A binder for this site on a DUF2867 domain-containing protein from Alphaproteobacteria faces a mixed chemical problem: an exposed strand offers backbone hydrogen bonds, while the surface beside it interleaves greasy side chains with polar and positively charged ones. All structures and outcomes here are computed, and none has been tested experimentally.

The target sequence is MPPNSFGRAATARIQILAPAKELDFLDTQSIVLPVPVTPLAAWNIMHARPLPGMKLAVRLRDAISACFGVKRIGGISRTPKAAVKTGDKLDFFLVEALSDEVLTLTVRDRHLDVMTCVSSNSGVLSVTSSVKTHNLFGRVYMIPVRPAHRLIVARTLKRLQQELERRALGG

The starting design, a 65-residue minibinder, is QSLQDLLYYLNNHYVIDSGTLEGDNFTFRFFDRSGTRYTITVTEDEVEAAESLEDFVRRKIREEN

In silico complex, binder last:
């Protein structure tokens, strides 16, 4: 019998892919929002344009992934998508949950499963990333990805904060 | 109690700066509304055994800060 969370699921909760002992990566980073923003709007701001050098890194990663059958994750569109619902695709991600407080995205393949949860609560926006690997290739792949991912999230959250501060001042 | 419950508790009562998993240990850095900063390290087993997240977090803060 699956757990029933009806009484507690009325508010947004940070979602993770699996219990922590099953994960090969779990990271959460947060900022205090200068103005209210939905998780989807935050996602669009965070990924409005590539970070420097990201296009080359993504092309190299994709070429390697094509040889080994890993799904491409880094091809995030720069086109904002305002009308998204649960079950839709956002770039290569499946939208698992969407509300004014949470956006949960997943990609699953034979080597690893990835979840990114963008959530807001009481003026704090959090990005929580979790990964479960399925084989040795997935585990080795994650070694360089762990520090790179933490840096990418930190940089995109800083971009979000700076843009929202600009909007609060200008208007 | 689960690690997800702890994440939710910390997100509601503090501001999480970061949380990172290394091995079986999950390390949170967070601050309260007065700006006081805390670092705690937890395992999923410890969180599962906790009857009260408030008491658990207060104890971890006391022991590790």
């Amino acid at each position: 019998m699956p757990p029933n969370s009806f009484g507690r699921a009325a508010t947004a909760r940070i979602q993770i892919l699996a219990p922590a002992k099953e994960l090969d990566f779990l990271d959460t980073q947060s900022i205090v929002l200068p103005v209210p923003v939905t998780p989807l709007a935050a996602w669009n701001i965070m990924h409005a344009r590539p970070l420097p050098g990201m296009k080359l890194a993504v092309r190299l990663r994709d070429a390697i992934s094509a040889c080994f059958g890993v799904k491409r994750i880094g091809g995030i569109s720069r086109t904002p998508k305002a009308a998204v619902k649960t079950g839709d695709k956002l770039d290569f991600f499946l939208v698992e949950a969407l509300s004014d407080e949470v956006l949960t995205l997943t990609v699953r393949d034979r080597h690893l499963d990835v979840m990114t949860c963008v959530s807001s609560n009481s003026g704090v926006l959090s990005v929580t990333s979790s990964v479960k690997t399925h084989n040795l290739f997935g585990r080795v792949y994650m070694i360089p990805v762990r520090p790179a991912h933490r840096l990418i999230v930190a940089r995109t959250l800083k971009r979000l904060q700076q843009e929202l501060e600009r909007r609060a001042l200008g208007g | 109690q689960s690690l997800q419950d702890l994440l939710y508790y910390l997100n509601n009562h503090y501001v999480i700066d970061s949380g990172t998993l290394e091995g079986d240990n999950f390390t949170f850095r967070f601050f309260d509304r007065s700006g006081t900063r805390y670092t705690i390290t937890v395992t999923e087993d410890e969180v599962e055994a906790a009857e009260s997240l408030e008491d658990f977090v207060r104890r971890k803060i006391r022991e590790e800060n």

The binder's first strand pairs with target residues 26 to 30, its first helix lies against the target's Arg13 and Ile14, and its second helix reaches the target's Ala20 and Lys21. Each design is made from and compared with the best design so far, initially this one.

Would Leu3 to Ile with Leu7 to Ile be a gain or a loss for binding? In the binder's first helix, Leu3 grazes the target's Ala20 and Leu26, and Leu7 rests on target Ile14.

Neither one, by prediction, so the starting design stays. Ile3 remains marginal and Ile7 adds target Thr28, while small contact gains and losses elsewhere may cancel.

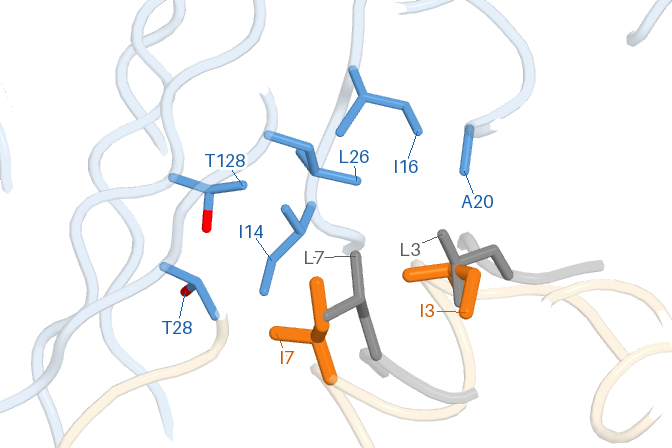
Leu3 to Ile and Leu7 to Ile, with old side chains gray, new ones orange, and target residues including Ile14, Ala20, Leu26 and Thr28 blue. Only one of the repeated predictions is pictured each time, with dashes for its possible hydrogen bonds; the discussion ignores those that don't recur across predictions.

Does Asp17 to Leu weaken the interaction? This binder strand residue only skims the target's Thr28, Gln29 and Ser30.

Yes, it weakens the predicted interaction and is dropped. Leucine makes just as little contact, so it probably leaves a greasy group in water where a charged one was comfortable.

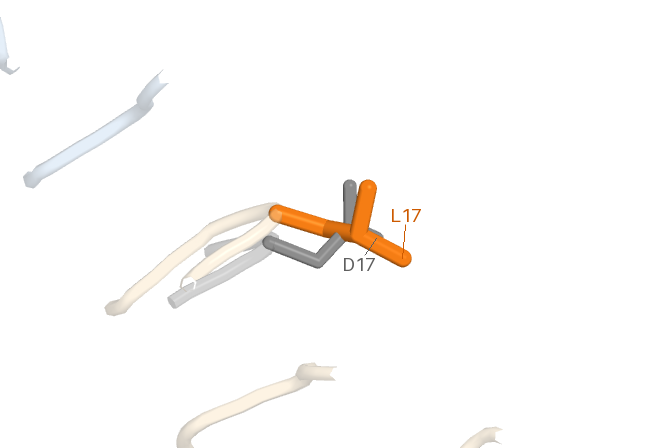
Asp17 to Leu, with no target residue close enough to draw.

Where does Asn11 to Lys with Gly19 to Gln belong: stronger binder, weaker binder, or no change? Binder Asn11 touches target Ile14 and hydrogen-bonds to target Ser126, while Gly19 pairs backbones with target Thr28.

A far weaker binder is predicted, and both mutations are discarded. No reliable bound arrangement emerges, so neither longer side chain can be singled out as the cause.

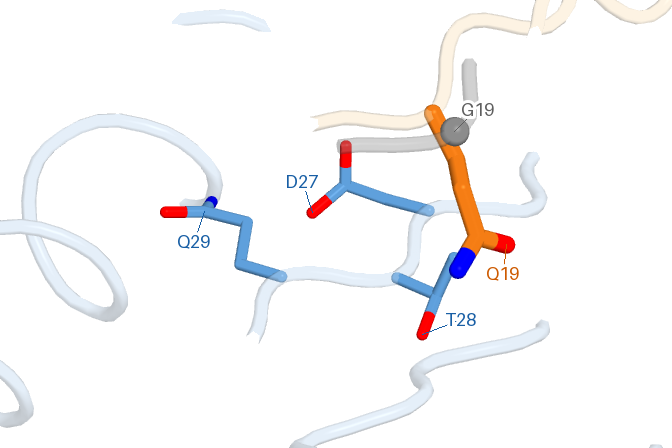
Gly19 to Gln, laid onto the earlier design's pose, beside target Asp27, Thr28 and Gln29.

Does Leu21 to Val raise, lower or preserve binding? On the binder's strand, Leu21 meets target Leu26 through both side chain packing and backbone hydrogen bonding.

It lowers predicted binding sharply, so leucine stays. The binder can no longer be placed with confidence. Valine, shorter and branched next to the backbone, may fit this end of the paired strands poorly.

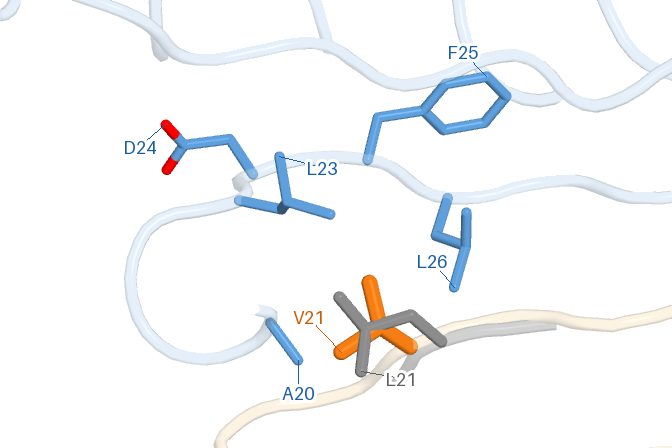
Leu21 to Val near target Leu23, Phe25 and Leu26.

Would Tyr8 to Leu with Asn12 to His be a gain or a loss? From the binder's helix, Tyr8 lies against the target's Ala12 and Arg13, and Asn12 hydrogen-bonds to target Asn121.

A predicted loss, and neither is kept. Leu8 shifts to target Ile14, and His12 trades the hydrogen bond for contact with target Phe6. Losing that polar link may matter, though either mutation could be responsible.

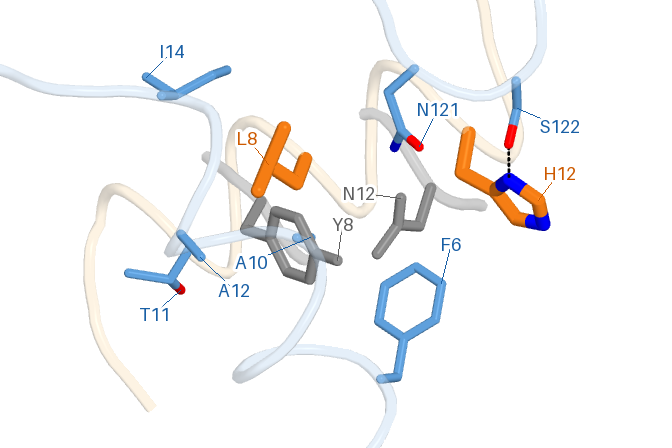
Tyr8 to Leu and Asn12 to His near target Phe6, Ala12, Ile14 and Asn121.

Does Tyr8 to Asn with Asn12 to Asp weaken the interaction? Again, the old binder residues contact the target's Ala12, Arg13 and Asn121.

No, the modelled interaction tightens, and this becomes the best design so far. Asn8 nestles against the target's Arg13 and Ile14 and hydrogen-bonds to the latter's backbone. Asp12 keeps the bond to target Asn121 and adds a salt bridge to target Arg13. A better polar match to this loop is the likely reason, with credit going to the pair.

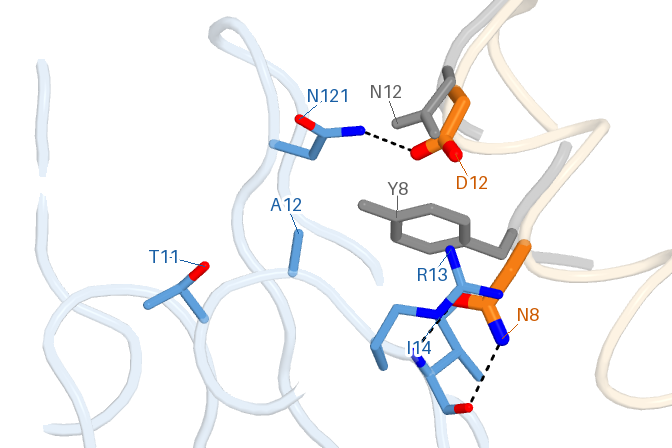
Tyr8 to Asn and Asn12 to Asp near target Arg13, Ile14 and Asn121.

Does Gln4 to Ala with Ile16 to Tyr give a stronger binder, a weaker binder, or no change? Binder Gln4 lies against the target's Ile14 and Ile16, hydrogen-bonding to the latter's backbone. The binder's own Ile16 bonds through its backbone to target Ser30.

A weaker binder is expected, and the pair is set aside. Ala4 retains only packing against target Ile16, while Tyr16 leans on target Thr28 without the old bond. Lost hydrogen bonding at either position could explain the result.

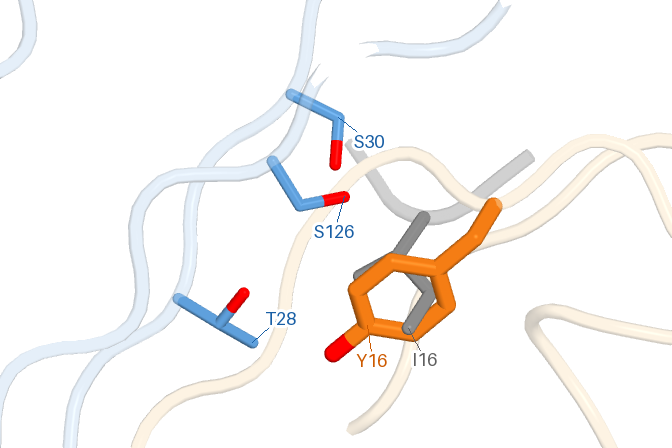
Binder Ile16 to Tyr near target Thr28, Ser30 and Ser126.

Does Asp17 to Glu raise, lower or preserve binding? The binder's aspartate sits at the fringe of target Thr28, Gln29 and Ser30.

It preserves computed binding and is not adopted. Glutamate is equally peripheral but, unlike leucine, keeps the charge, which probably suits a position facing water.

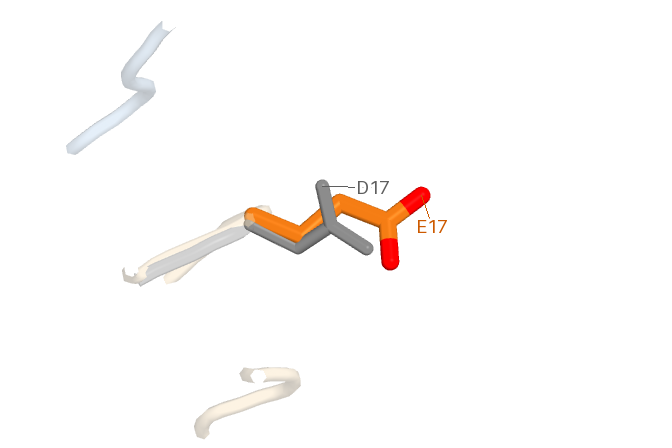
Asp17 to Glu, with no target residue near enough to show.

Would Leu3 to Ile alone be a gain or a loss? In the best design so far, binder Leu3 rests against the target's Ala20 and Leu26.

A predicted gain, and it is carried forward. Ile3 keeps only target Ala20, so the contacts do not explain the benefit. Its earlier neutral showing came alongside Ile7 and with different residues at binder positions 8 and 12, suggesting that context matters.

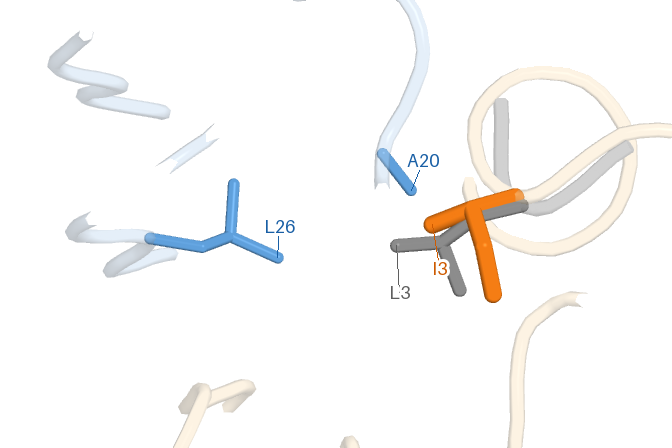
Leu3 to Ile beside target Ala20 and Leu26.

Does Val15 to Phe weaken the interaction? Val15, on the binder's strand, sits against the target's Val32 and Val124.

No, the predicted interaction is essentially unaffected, and valine stays. The ring also reaches target Ser30 and Ile31, but hydrogen bonds from binder Asn11 and Ile16 disappear, perhaps offsetting the extra packing.

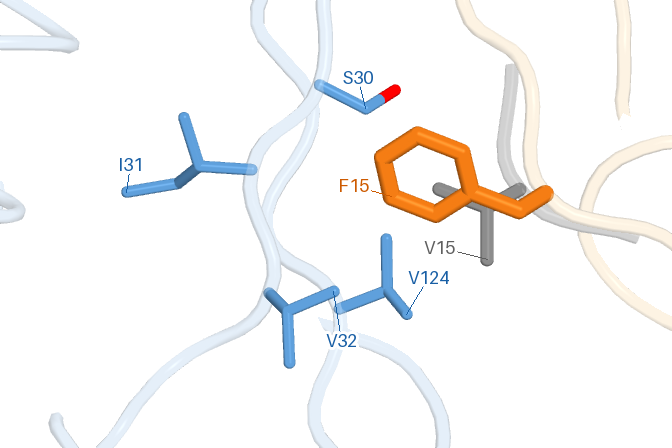
Val15 to Phe among target Ser30, Ile31, Val32 and Val124.

Which bin suits Leu21 to Ala: stronger binder, weaker binder, or no change? Binder Leu21 now nestles among the target's Leu23, Phe25 and Leu26.

Weaker binder, by prediction, so leucine is retained. Ala21 pairs backbones with target Leu26 but gives up the hydrophobic packing. Both alanine and valine seem to lack leucine's reach, and valine's branching may account for its larger penalty.

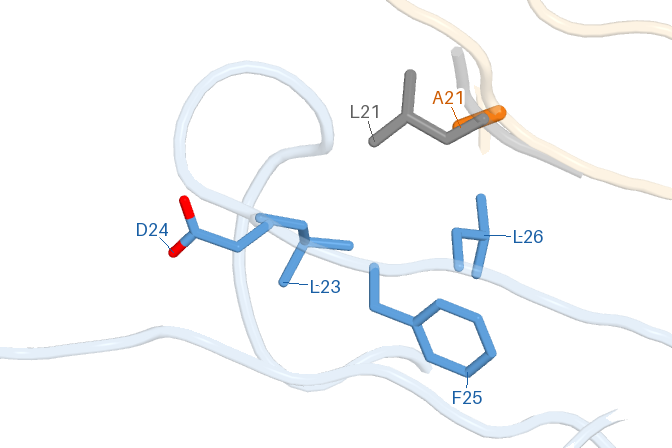
Leu21 to Ala near target Leu23, Phe25 and Leu26.

Does Ile3 to Val with Gly19 to Thr raise, lower or preserve binding? Binder Ile3 touches target Ala20, and Gly19 pairs backbones with target Thr28.

The pair preserves predicted binding and is not kept. Val3 holds the same contact, and Thr19 keeps the backbone bond while settling against target Leu26 and Thr28. Binder Leu21 and Leu7 lose their respective contacts with those residues, so packing seems mainly to be redistributed.

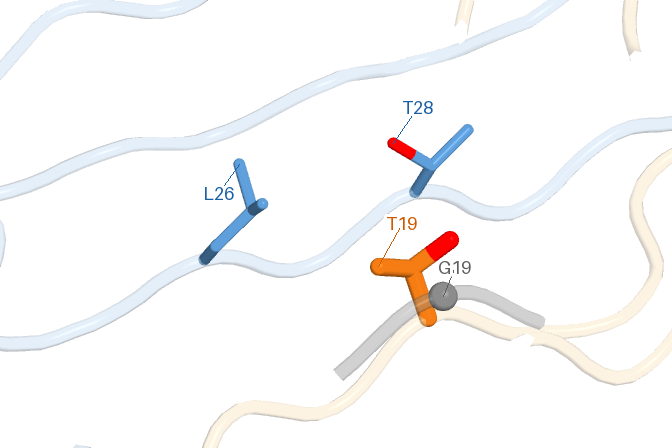
Gly19 to Thr beside target Leu26 and Thr28.

Would Asn8 to Asp be a gain or a loss? Binder Asn8 lies against the target's Arg13 and Ile14 and hydrogen-bonds to the Ile14 backbone.

A large predicted loss, so asparagine stays. Asp8 keeps a backbone bond and gains a salt bridge to target Arg13, yet loses its packing against target Ile14, and binder Gln4, Leu7 and Asn11 all shed contacts. Stripping water from a charge so close to the loop may cost more than the salt bridge repays.

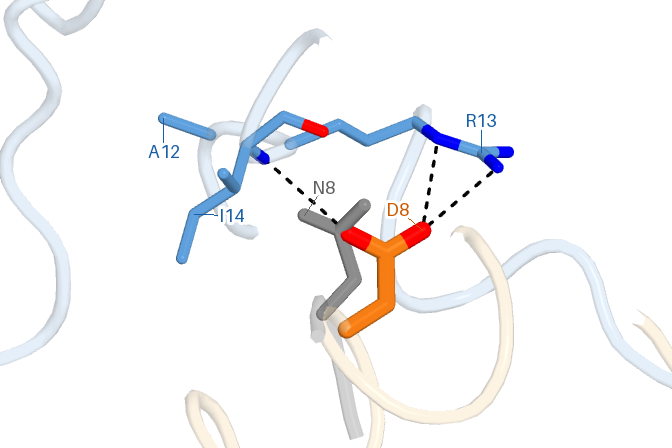
Asn8 to Asp beside target Ala12, Arg13 and Ile14.

Does Asp12 to Thr weaken the interaction? Binder Asp12 touches target Ala9, forms a salt bridge with target Arg13 and hydrogen-bonds to target Asn121.

No, the computed interaction is about the same, and aspartate remains. Thr12 keeps only the hydrogen bond. The salt bridge may be dispensable, or a new one between binder Glu22 and target Arg150 may compensate.

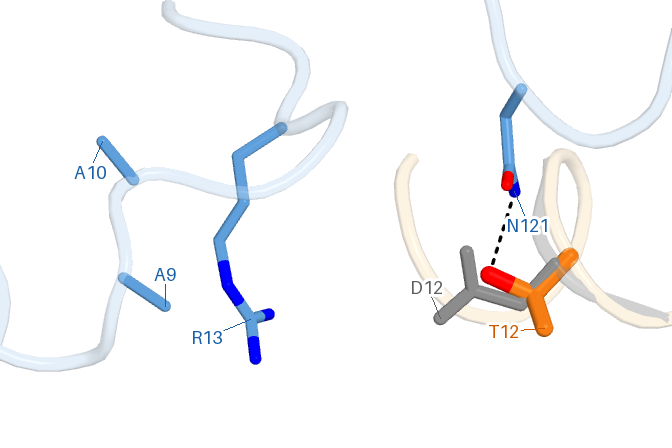
Asp12 to Thr near target Ala9, Arg13 and Asn121.

Does Asn8 to Glu with Gly19 to His make a stronger binder, a weaker binder, or no change? Binder Asn8 sits against target Arg13 and Ile14, bonding to the loop backbone, while Gly19 pairs with target Thr28.

A much weaker binder is predicted, and both are dropped. Glu8 is left with a salt bridge to target Arg13. His19 spreads over target residues 26 to 28 and bonds to the backbone of target Leu26, but the original pairing is gone. The result echoes Asp8, although histidine may share the blame.

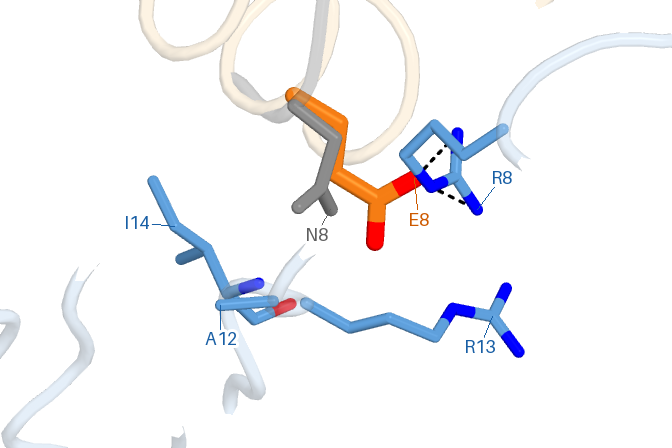
Asn8 to Glu near target Arg8, Ala12, Arg13 and Ile14.

Does Thr20 to Tyr raise, lower or preserve binding? Thr20, on the binder's strand, rests against target Arg150.

It preserves modelled binding, and threonine stays. Tyr20 only brushes the target's Leu26, Asp27 and Arg150, suggesting that this side chain contributes little.

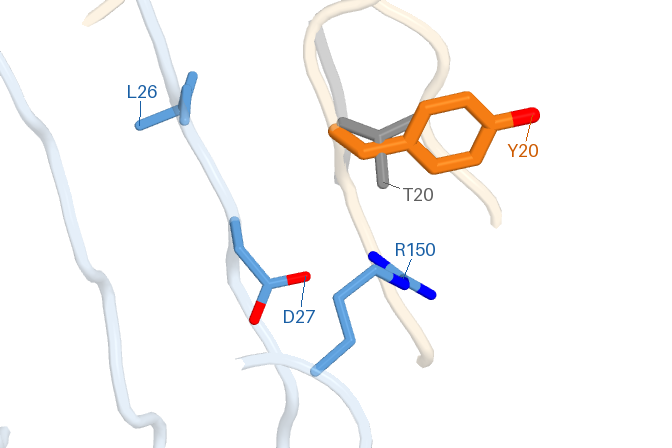
Thr20 to Tyr near target Leu26, Asp27 and Arg150.

Would Phe26 to Ile be a gain or a loss? From the binder's second strand, Phe26 presses against the target's Ala20 and Leu26.

A predicted gain, and it is kept. Ile26 hardly reaches either residue, but binder Ile3 now meets target Ile16, and binder Glu44 meets target Pro19. Removing the bulky ring may let the helices settle closer.

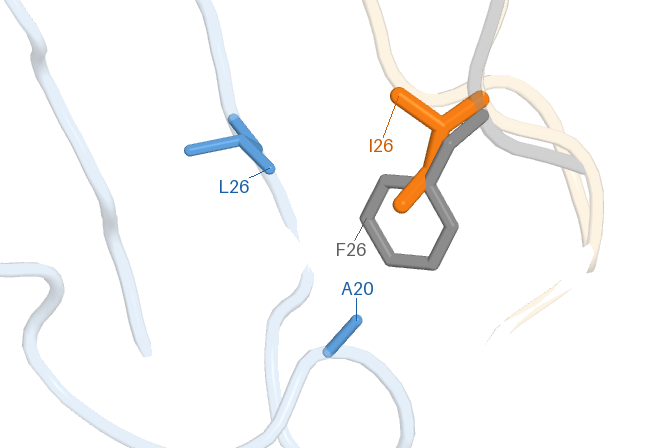
Binder Phe26 to Ile near target Ala20 and Leu26.

That design is the best overall and is predicted to bind far better than the start. It combines Leu3 to Ile, Tyr8 to Asn, Asn12 to Asp and Phe26 to Ile.

Its sequence is QSIQDLLNYLNDHYVIDSGTLEGDNITFRFFDRSGTRYTITVTEDEVEAAESLEDFVRRKIREEN

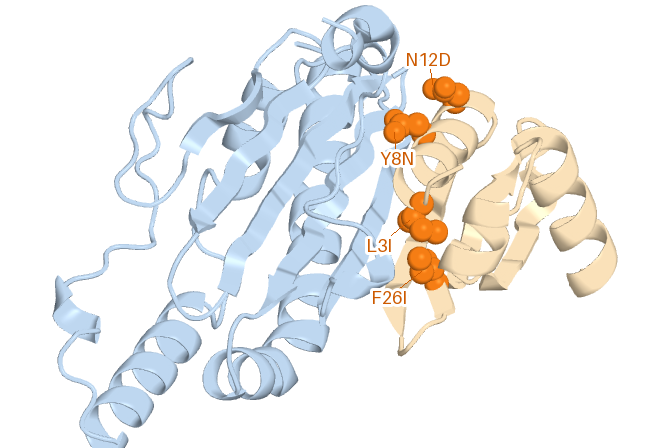
The whole final complex, with the target pale blue, the binder pale orange, and side chains that differ from the start as orange spheres.

The predictions favor a binder whose strand pairs with target Ser30, Thr28 and Leu26 through the backbones of positions 16, 19 and 21, with a hydrophobic side chain at 15 and leucine's full reach at 21. On the binder's first helix, they favor aliphatic residues at 3 and 7, neutral amides at 4, 8 and 11 around target Ile14, and a hydrogen bond partner for target Asn121 at 12, though positions 4, 7 and 11 are varied only in pairs. Isoleucine is preferred to phenylalanine at binder position 26. The binder's acidic Glu44, Asp45 and Glu48 engage target Lys21, but their importance is untested.

On the binder, the predictions argue against a negative charge at 8, despite the nearby target arginine, and against a shorter side chain at 21 or a greasy one at 17. Large residues at 19 also deserve caution, since both designs carrying one fare very poorly, albeit each alongside another mutation.